# Minibinder mutations against an archaeal PadR protein

The target is the transcription regulator PadR N-terminal domain-containing protein from Archaea.

Target sequence: MPDTTRYKYIGHPIRLMSRVPDSEECCPPSCCDMRGMLSFQILWELSKKPMNGQELARRIAERRGSRPTPGTIYPALRDLAVRKLIDGTSDGKQVVYTLTETGKQGLVEARRYFYHAFGDIFEDCKTSHSV

Starting binder sequence: SPEDDYRIEFHARLQDNINERYRRGLLTRMQVRNLMIIQSWAKDLFRSRGLGDDPRVREFIRKLAEFKREVARAQ

Here is the predicted structure of the unmutated complex.
Amino acid sequence: MPDTTRYKYIGHPIRLMSRVPDSEECCPPSCCDMRGMLSFQILWELSKKPMNGQELARRIAERRGSRPTPGTIYPALRDLAVRKLIDGTSDGKQVVYTLTETGKQGLVEARRYFYHAFGDIFEDCKTSHSV
Amino acid sequence: SPEDDYRIEFHARLQDNINERYRRGLLTRMQVRNLMIIQSWAKDLFRSRGLGDDPRVREFIRKLAEFKREVARAQ
């Protein structure tokens, strides 16, 4: 029978372990650089559905209480596209962005980074949940 | 609302945890910067939801500003 425990055989993400080399330890994944964490927010929103830059800015504002300016969000979108984490497709009037497979993997790495960097700090702040 | 109460209490406790760990030297520079960003978003969100006059939110904002000054002076 297949082993249902994930510790040693199935739940041991060797691919993730090999993708966190010692040289990457000193810097966050580029999608999570700390210039406002905008790249992470873009990848997160695009994991939900394709959207253009204006919709991205609106959804990000809903999370942080302020809207990134065009001079901030569009350079971030360009950088992500150059790095092939997202694709921009023109429909003749607007550019619609989608998350690539590489971008999905980048988001997994970013979420793992935040969990390891802050997980225990956040867990101490959660209230005990009810029964 | 219960969701607002939970979020306010969470970020207040998070700020206390950040302050304690910072003073004990348990946070990297990168962690401090990221945590200040997260807490600044919470501040902006509370204001955008009309919670700026809530005494808990006012105290949170005061503590966050004080922490940012403490970090800046140590640099």
């Amino acid at each position: 029978m297949p082993d249902t425990t994930r510790y040693k055989y199935i739940g041991h993400p060797i691919r993730l372990m090999s993708r966190v080399p010692d040289s990457e330890e000193c810097c966050p994944p580029s999608c999570c650089d700390m210039r406002g964490m905008l790249s992470f927010q873009i990848l997160w929103e695009l994991s939900k559905k394709p959207m253009n830059g204006q919709e991205l800015a609106r959804r990000i504002a809903e999370r942080r209480g302020s809207r990134p300016t065009p001079g901030t969000i569009y350079p971030a979108l360009r950088d992500l596209a150059v790095r092939k984490l997202i694709d921009g497709t023109s429909d003749g009037k607007q550019v619609v962005y989608t998350l690539t497979e590489t971008g999905k993997q980048g988001l997994v790495e970013a979420r793992r980074y935040f969990y390891h960097a802050f997980g225990d700090i956040f867990e101490d702040c959660k209230t005990s949940h009810s029964v | 609302s219960p969701e607002d109460d939970y979020r306010i209490e969470f970020h207040a406790r998070l700020q206390d945890n950040i302050n304690e760990r910072y003073r004990r030297g348990l946070l990297t520079r990168m962690q401090v910067r990221n945590l200040m960003i997260i807490q600044s978003w919470a501040k902006d969100l509370f204001r955008s939801r009309g919670l700026g006059d809530d005494p808990r939110v006012r105290e949170f904002i005061r503590k966050l500003a004080e922490f940012k000054r403490e970090v800046a002076r140590a640099q």

All structures and changes in binding described here are computed predictions, with no measurement to confirm them.

## The two helices along the target's C-terminal region

What does Q31K, in the binder's second helix, do?

Prediction: It is expected to hurt. Gln31 hydrogen-bonds to the backbone of target Ala117 and rests against target Phe118. Lysine trades that neutral amide for a charge, which may suit the aromatic neighbour poorly. The design cannot be placed reliably on the target, and the start remains the incumbent.

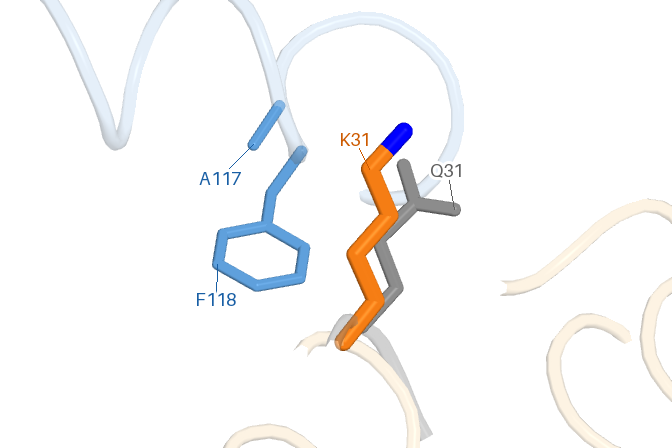
Q31K beside target Ala117 and Phe118, with the old side chain gray, the new one orange and target residues blue. Here and below, any dashes link polar atoms that lie close in one sampled model; the discussion ignores those that don't recur across predictions.

How does R21L, in the first helix, fare?

Prediction: This design is expected to be a weaker binder. Arg21 forms salt bridges with target Asp120 and Asp124 and lies against target Ile121. Leucine cannot pair with acids, a likely cause, although the new binding arrangement is uncertain.

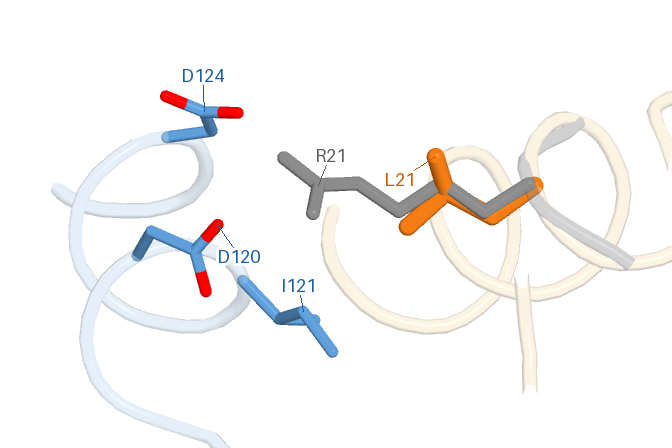
R21L overlaid on the earlier pose, near target Asp120, Ile121 and Asp124.

What follows from combining F10W, R13F, I38L and D44E?

Prediction: Together they are expected to hurt. In the incumbent, Phe10 touches target Phe122 and Cys125, Arg13 hydrogen-bonds to that cysteine's backbone, Ile38 meets target Met37, and Asp44 meets target Gly65. No dependable pose emerges, and this design alone cannot assign blame.

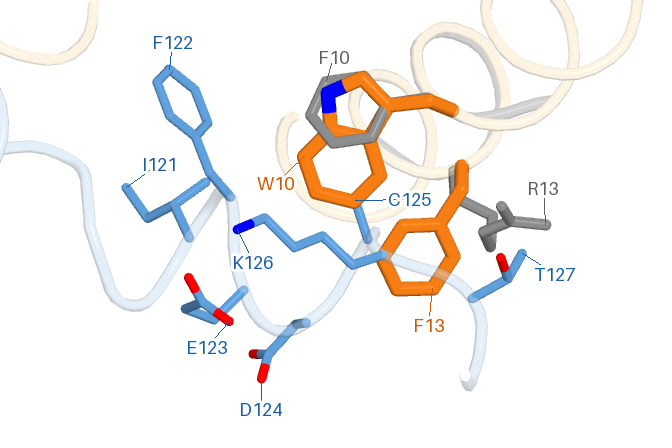
F10W and R13F overlaid on the earlier pose, along target Ile121 to Thr127.

What about F10Q with Q31I?

Prediction: A weaker binder is expected, with no clear docking geometry. The pair removes the ring beside target Phe122 and the amide bonded to target Ala117. Either loss could matter.

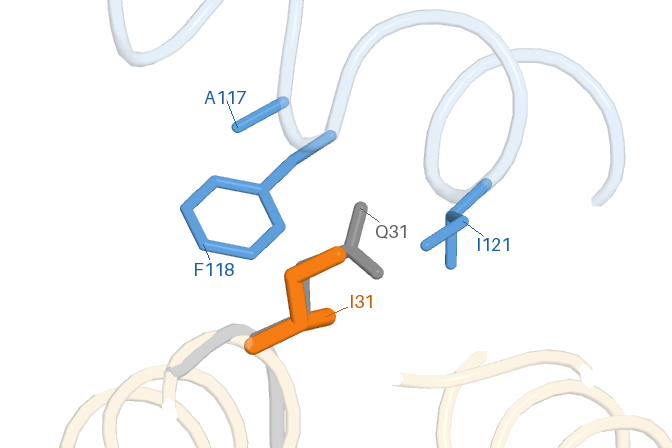
Q31I overlaid on the earlier pose, near target Ala117, Phe118 and Ile121.

What does R13F do alone?

Prediction: It is expected to hurt. The new contacts are uncertain, but a phenyl ring cannot donate arginine's hydrogen bond to the backbone of target Cys125, which may explain the setback.

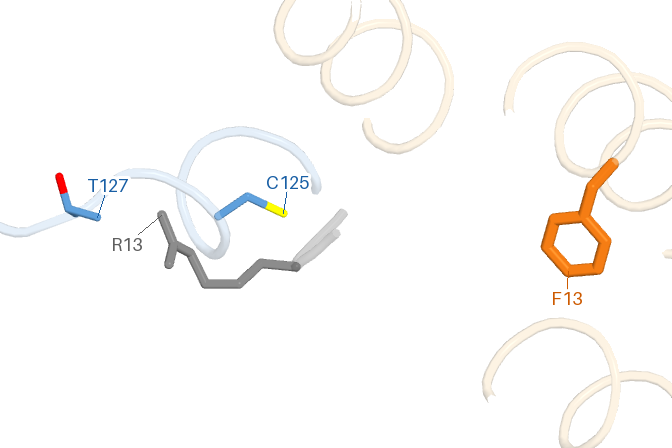
R13F overlaid on the earlier pose, near target Cys125 and Thr127.

## Along the second helix

And D44E alone?

Prediction: This mutation is expected to help, and it enters the incumbent. Asp44 sat against target Gly65, whereas the longer Glu44 only grazes target Arg64 and Gly65. Binder Ser48 now also reaches that glycine. These small changes do not clearly explain the gain.

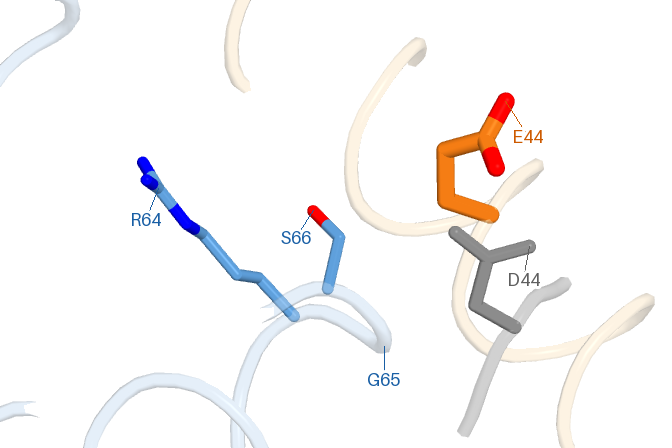
D44E beside target Arg64, Gly65 and Ser66.

How do R21Y and Q31W affect the new incumbent?

Prediction: They are expected to hurt badly. The aromatic rings replace Arg21's salt bridge to target Asp120 and Gln31's hydrogen bond to target Ala117, and no trustworthy pose results. Lost polar pairing and added bulk could both contribute.

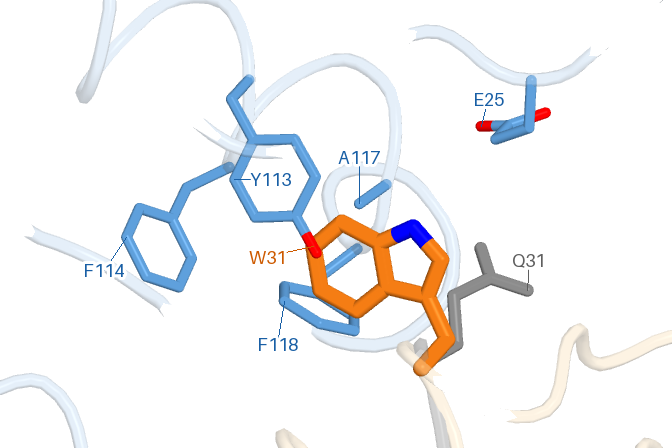
Q31W overlaid on the earlier pose, near target Tyr113, Phe114, Ala117 and Phe118.

What does Q31Y do by itself?

Prediction: The design is expected to be a much weaker binder. Its placement is unresolved, but tyrosine's rigid ring probably cannot reproduce glutamine's fit against target Ala117 and Phe118, despite carrying a hydrogen-bonding hydroxyl.

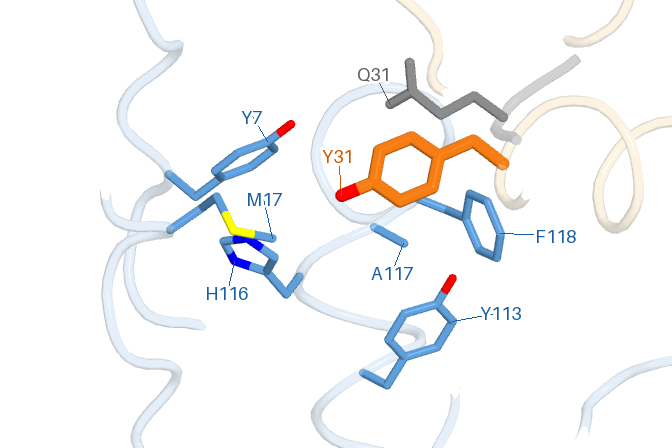
Q31Y with target residues including Tyr113, His116, Ala117 and Phe118.

How does R29S with Q31R compare?

Prediction: Much weaker binding is expected, without a reliable pose. Binder Arg29 has no lasting target contact, so suspicion falls on losing Gln31's bond to target Ala117. That fits the other substitutions at position 31, though this pair does not isolate it.

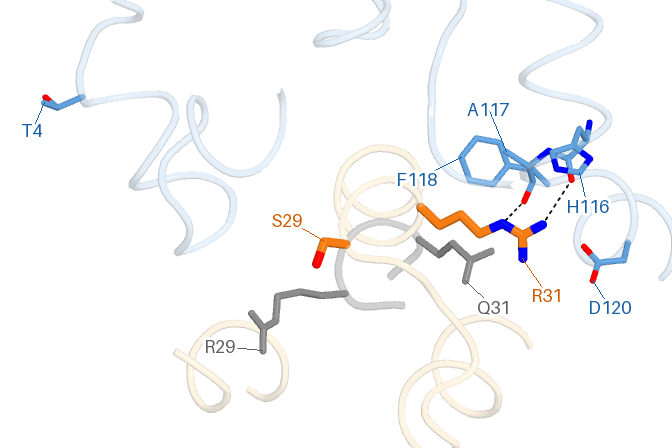
Q31R and R29S with target residues including Ala117, Phe118 and Asp120.

What is the effect of L35E?

Prediction: It is expected to hurt greatly. Leu35 nestles against target Phe118 and Phe122. The new pose is uncertain, but a carboxylate there would presumably shed water without finding a compensating charge.

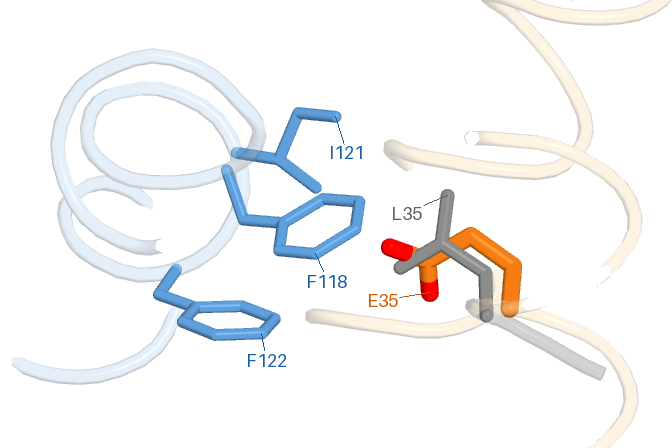
L35E overlaid on the earlier pose, near target Phe118, Ile121 and Phe122.

What does N34I do one position earlier?

Prediction: A stronger binder is expected, and it becomes the incumbent. Asn34 touched target Phe118, while Ile34 also reaches target Met37 and Phe114. A branched hydrocarbon seems to suit this oily patch, even though binder Ile38 loses target Met37 and binder Ser48 loses target Gly65.

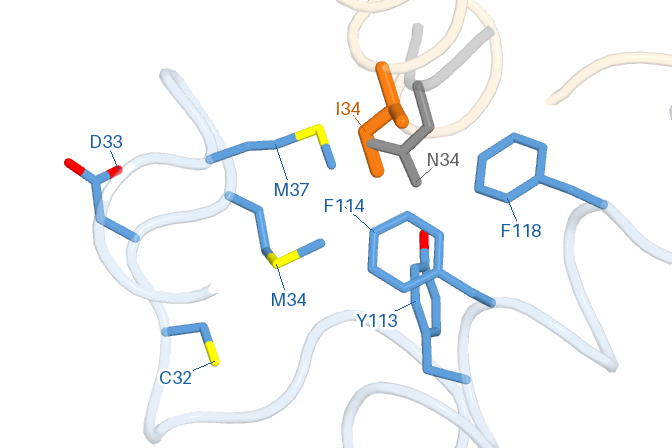
N34I with target residues including Met37, Phe114 and Phe118.

## The first helix and the far end of the second

What happens with R7A, Q15M, E20L and S48R together?

Prediction: The set is expected to help, and all four carry forward. Ser48 merely brushed target Gly65, but the longer Arg48 hydrogen-bonds to the backbone of target Ala61. Ala7 meets target Tyr7, where Arg7 had no stable partner. Positions 15 and 20 make no consistent contact before or after.

The binder also shifts, bringing its Leu45 against target Arg63 and Arg64 and taking its Met30 off target Pro28. No single mutation can claim the gain.

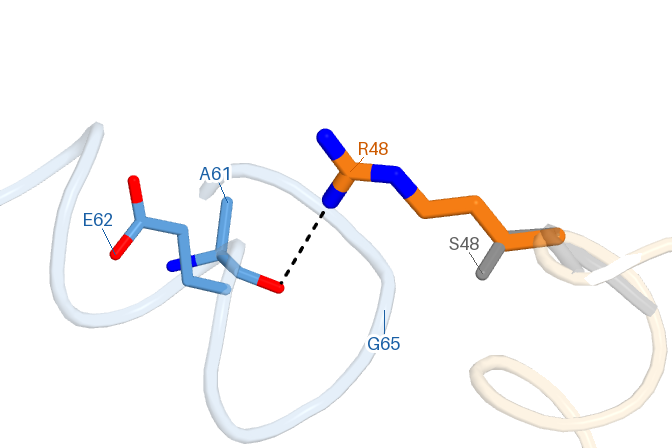
S48R near target Ala61, Glu62 and Gly65, with the old binder overlaid on the new pose.

How do E9M and E44N fare?

Prediction: This design is expected to be a stronger binder and takes over as incumbent. Unlike Glu9, Met9 settles against target Thr127, while Asn44 keeps the contact with target Gly65. Binder Asp4 and His11 gain hydrogen bonds to target Tyr9 and Tyr7 respectively, and binder Tyr6 meets target Arg6. The wider footprint may be responsible, but the mutations' shares are unknown.

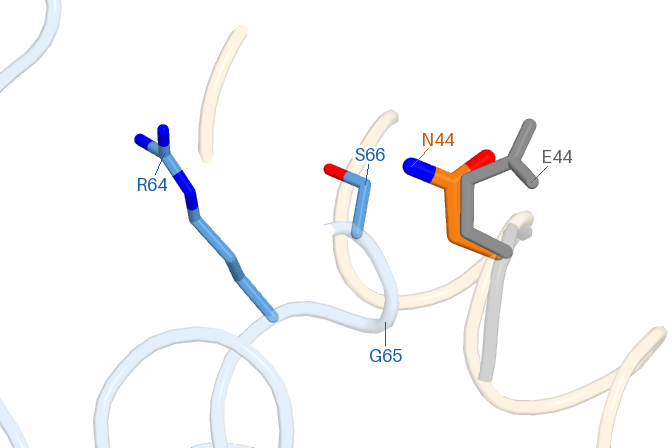
E44N beside target Arg64, Gly65 and Ser66.

What comes of L45E with F46H?

Prediction: The pair is expected to hurt severely. Leu45 lay against target Tyr9, Arg63, Arg64 and Gly65, and Phe46 shared that tyrosine. Glu45 gains a salt bridge to target Arg63, but His46 has no lasting partner. Binder Asp4 also loses its hydrogen bond, and binder Arg48 leaves target Gly65. The new charge pair apparently cannot repay the lost packing.

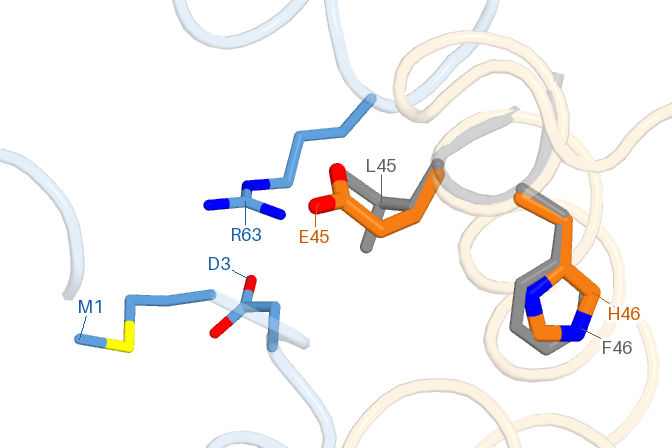
L45E and F46H with target Met1, Asp3 and Arg63, the old binder overlaid on the new pose.

## Around target Met37

What does I34A do?

Prediction: It is expected to hurt, so Ile34 stays. In the incumbent, isoleucine spans target Met34, Met37, Tyr113, Phe114 and Phe118, of which alanine retains only Phe118. Binder Met30 and Ile38 pick up target Tyr113 and Met37, evidently without compensating. Alongside N34I, this suggests that the site rewards nonpolar bulk.

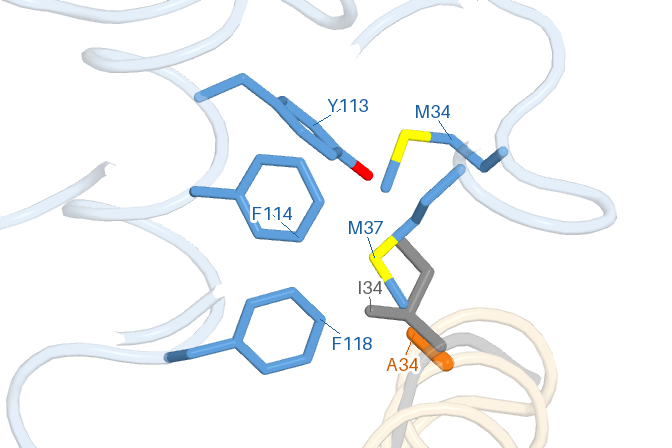
I34A among target Met34, Met37, Tyr113, Phe114 and Phe118.

What is the combined effect of D4L, M9E, M36I and I37K?

Prediction: They are expected to help and are kept. Leu4 gives up the hydrogen bond to target Tyr9, and the restored Glu9 lets go of target Thr127. Position 36 still has no steady partner, while Lys37 keeps target Gly36 but loses target Met37.

Elsewhere, binder Arg13 regains its bond to target Cys125 and binder Ile38 meets target Phe122, though binder Ile34 loses target Tyr113 and Phe114. These mixed changes offer no clear explanation.

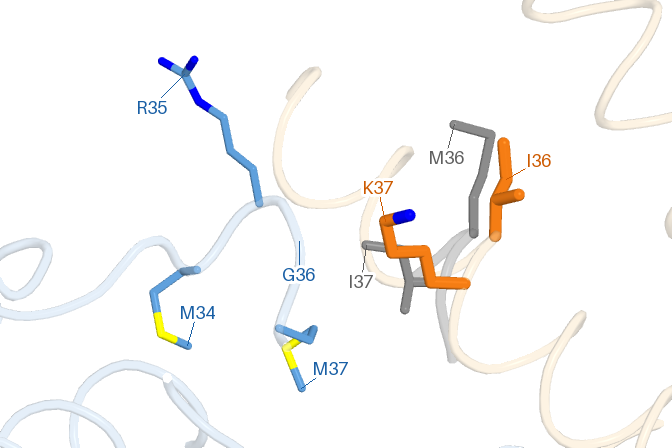
I37K and M36I beside target Met34, Arg35, Gly36 and Met37.

## The whole interface

That design is the best overall and is expected to be a far stronger binder than the start. It carries D4L, R7A, Q15M, E20L, N34I, M36I, I37K, D44N and S48R.

Final sequence: SPELDYAIEFHARLMDNINLRYRRGLLTRMQVRILIKIQSWAKNLFRRRGLGDDPRVREFIRKLAEFKREVARAQ

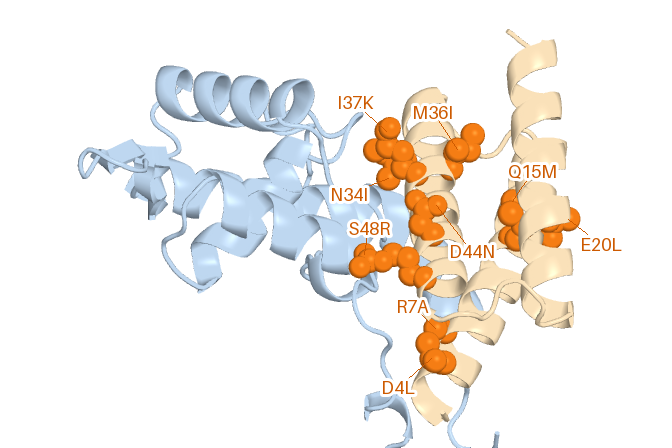
The final complex, with the target pale blue, the binder pale orange and side chains that differ from the start as orange spheres.

The predictions favor a hydrophobic centre, with binder Phe10, Leu14, Ile34, Leu35 and Ile38 covering the surface around target Phe118 and Phe122. At position 34, isoleucine outperforms both asparagine and alanine. Binder Trp41 spans target Met37, Gln41 and Arg64, though it, like Leu14, was never varied.

Around that centre, they favor specific polar partners: Gln31 for the backbone of target Ala117, Arg13 for the backbone of target Cys125, and Arg21 for target Asp120 or Asp124. Near target Gly65, glutamate is preferred to aspartate at binder position 44, while support for Asn44, Leu45 and Arg48 comes only from combined mutations.

The predictions disfavor replacing Gln31, exchanging Arg13 or Arg21 for nonpolar side chains, shrinking Ile34, putting an acid at position 35, and making Leu45 and Phe46 polar together.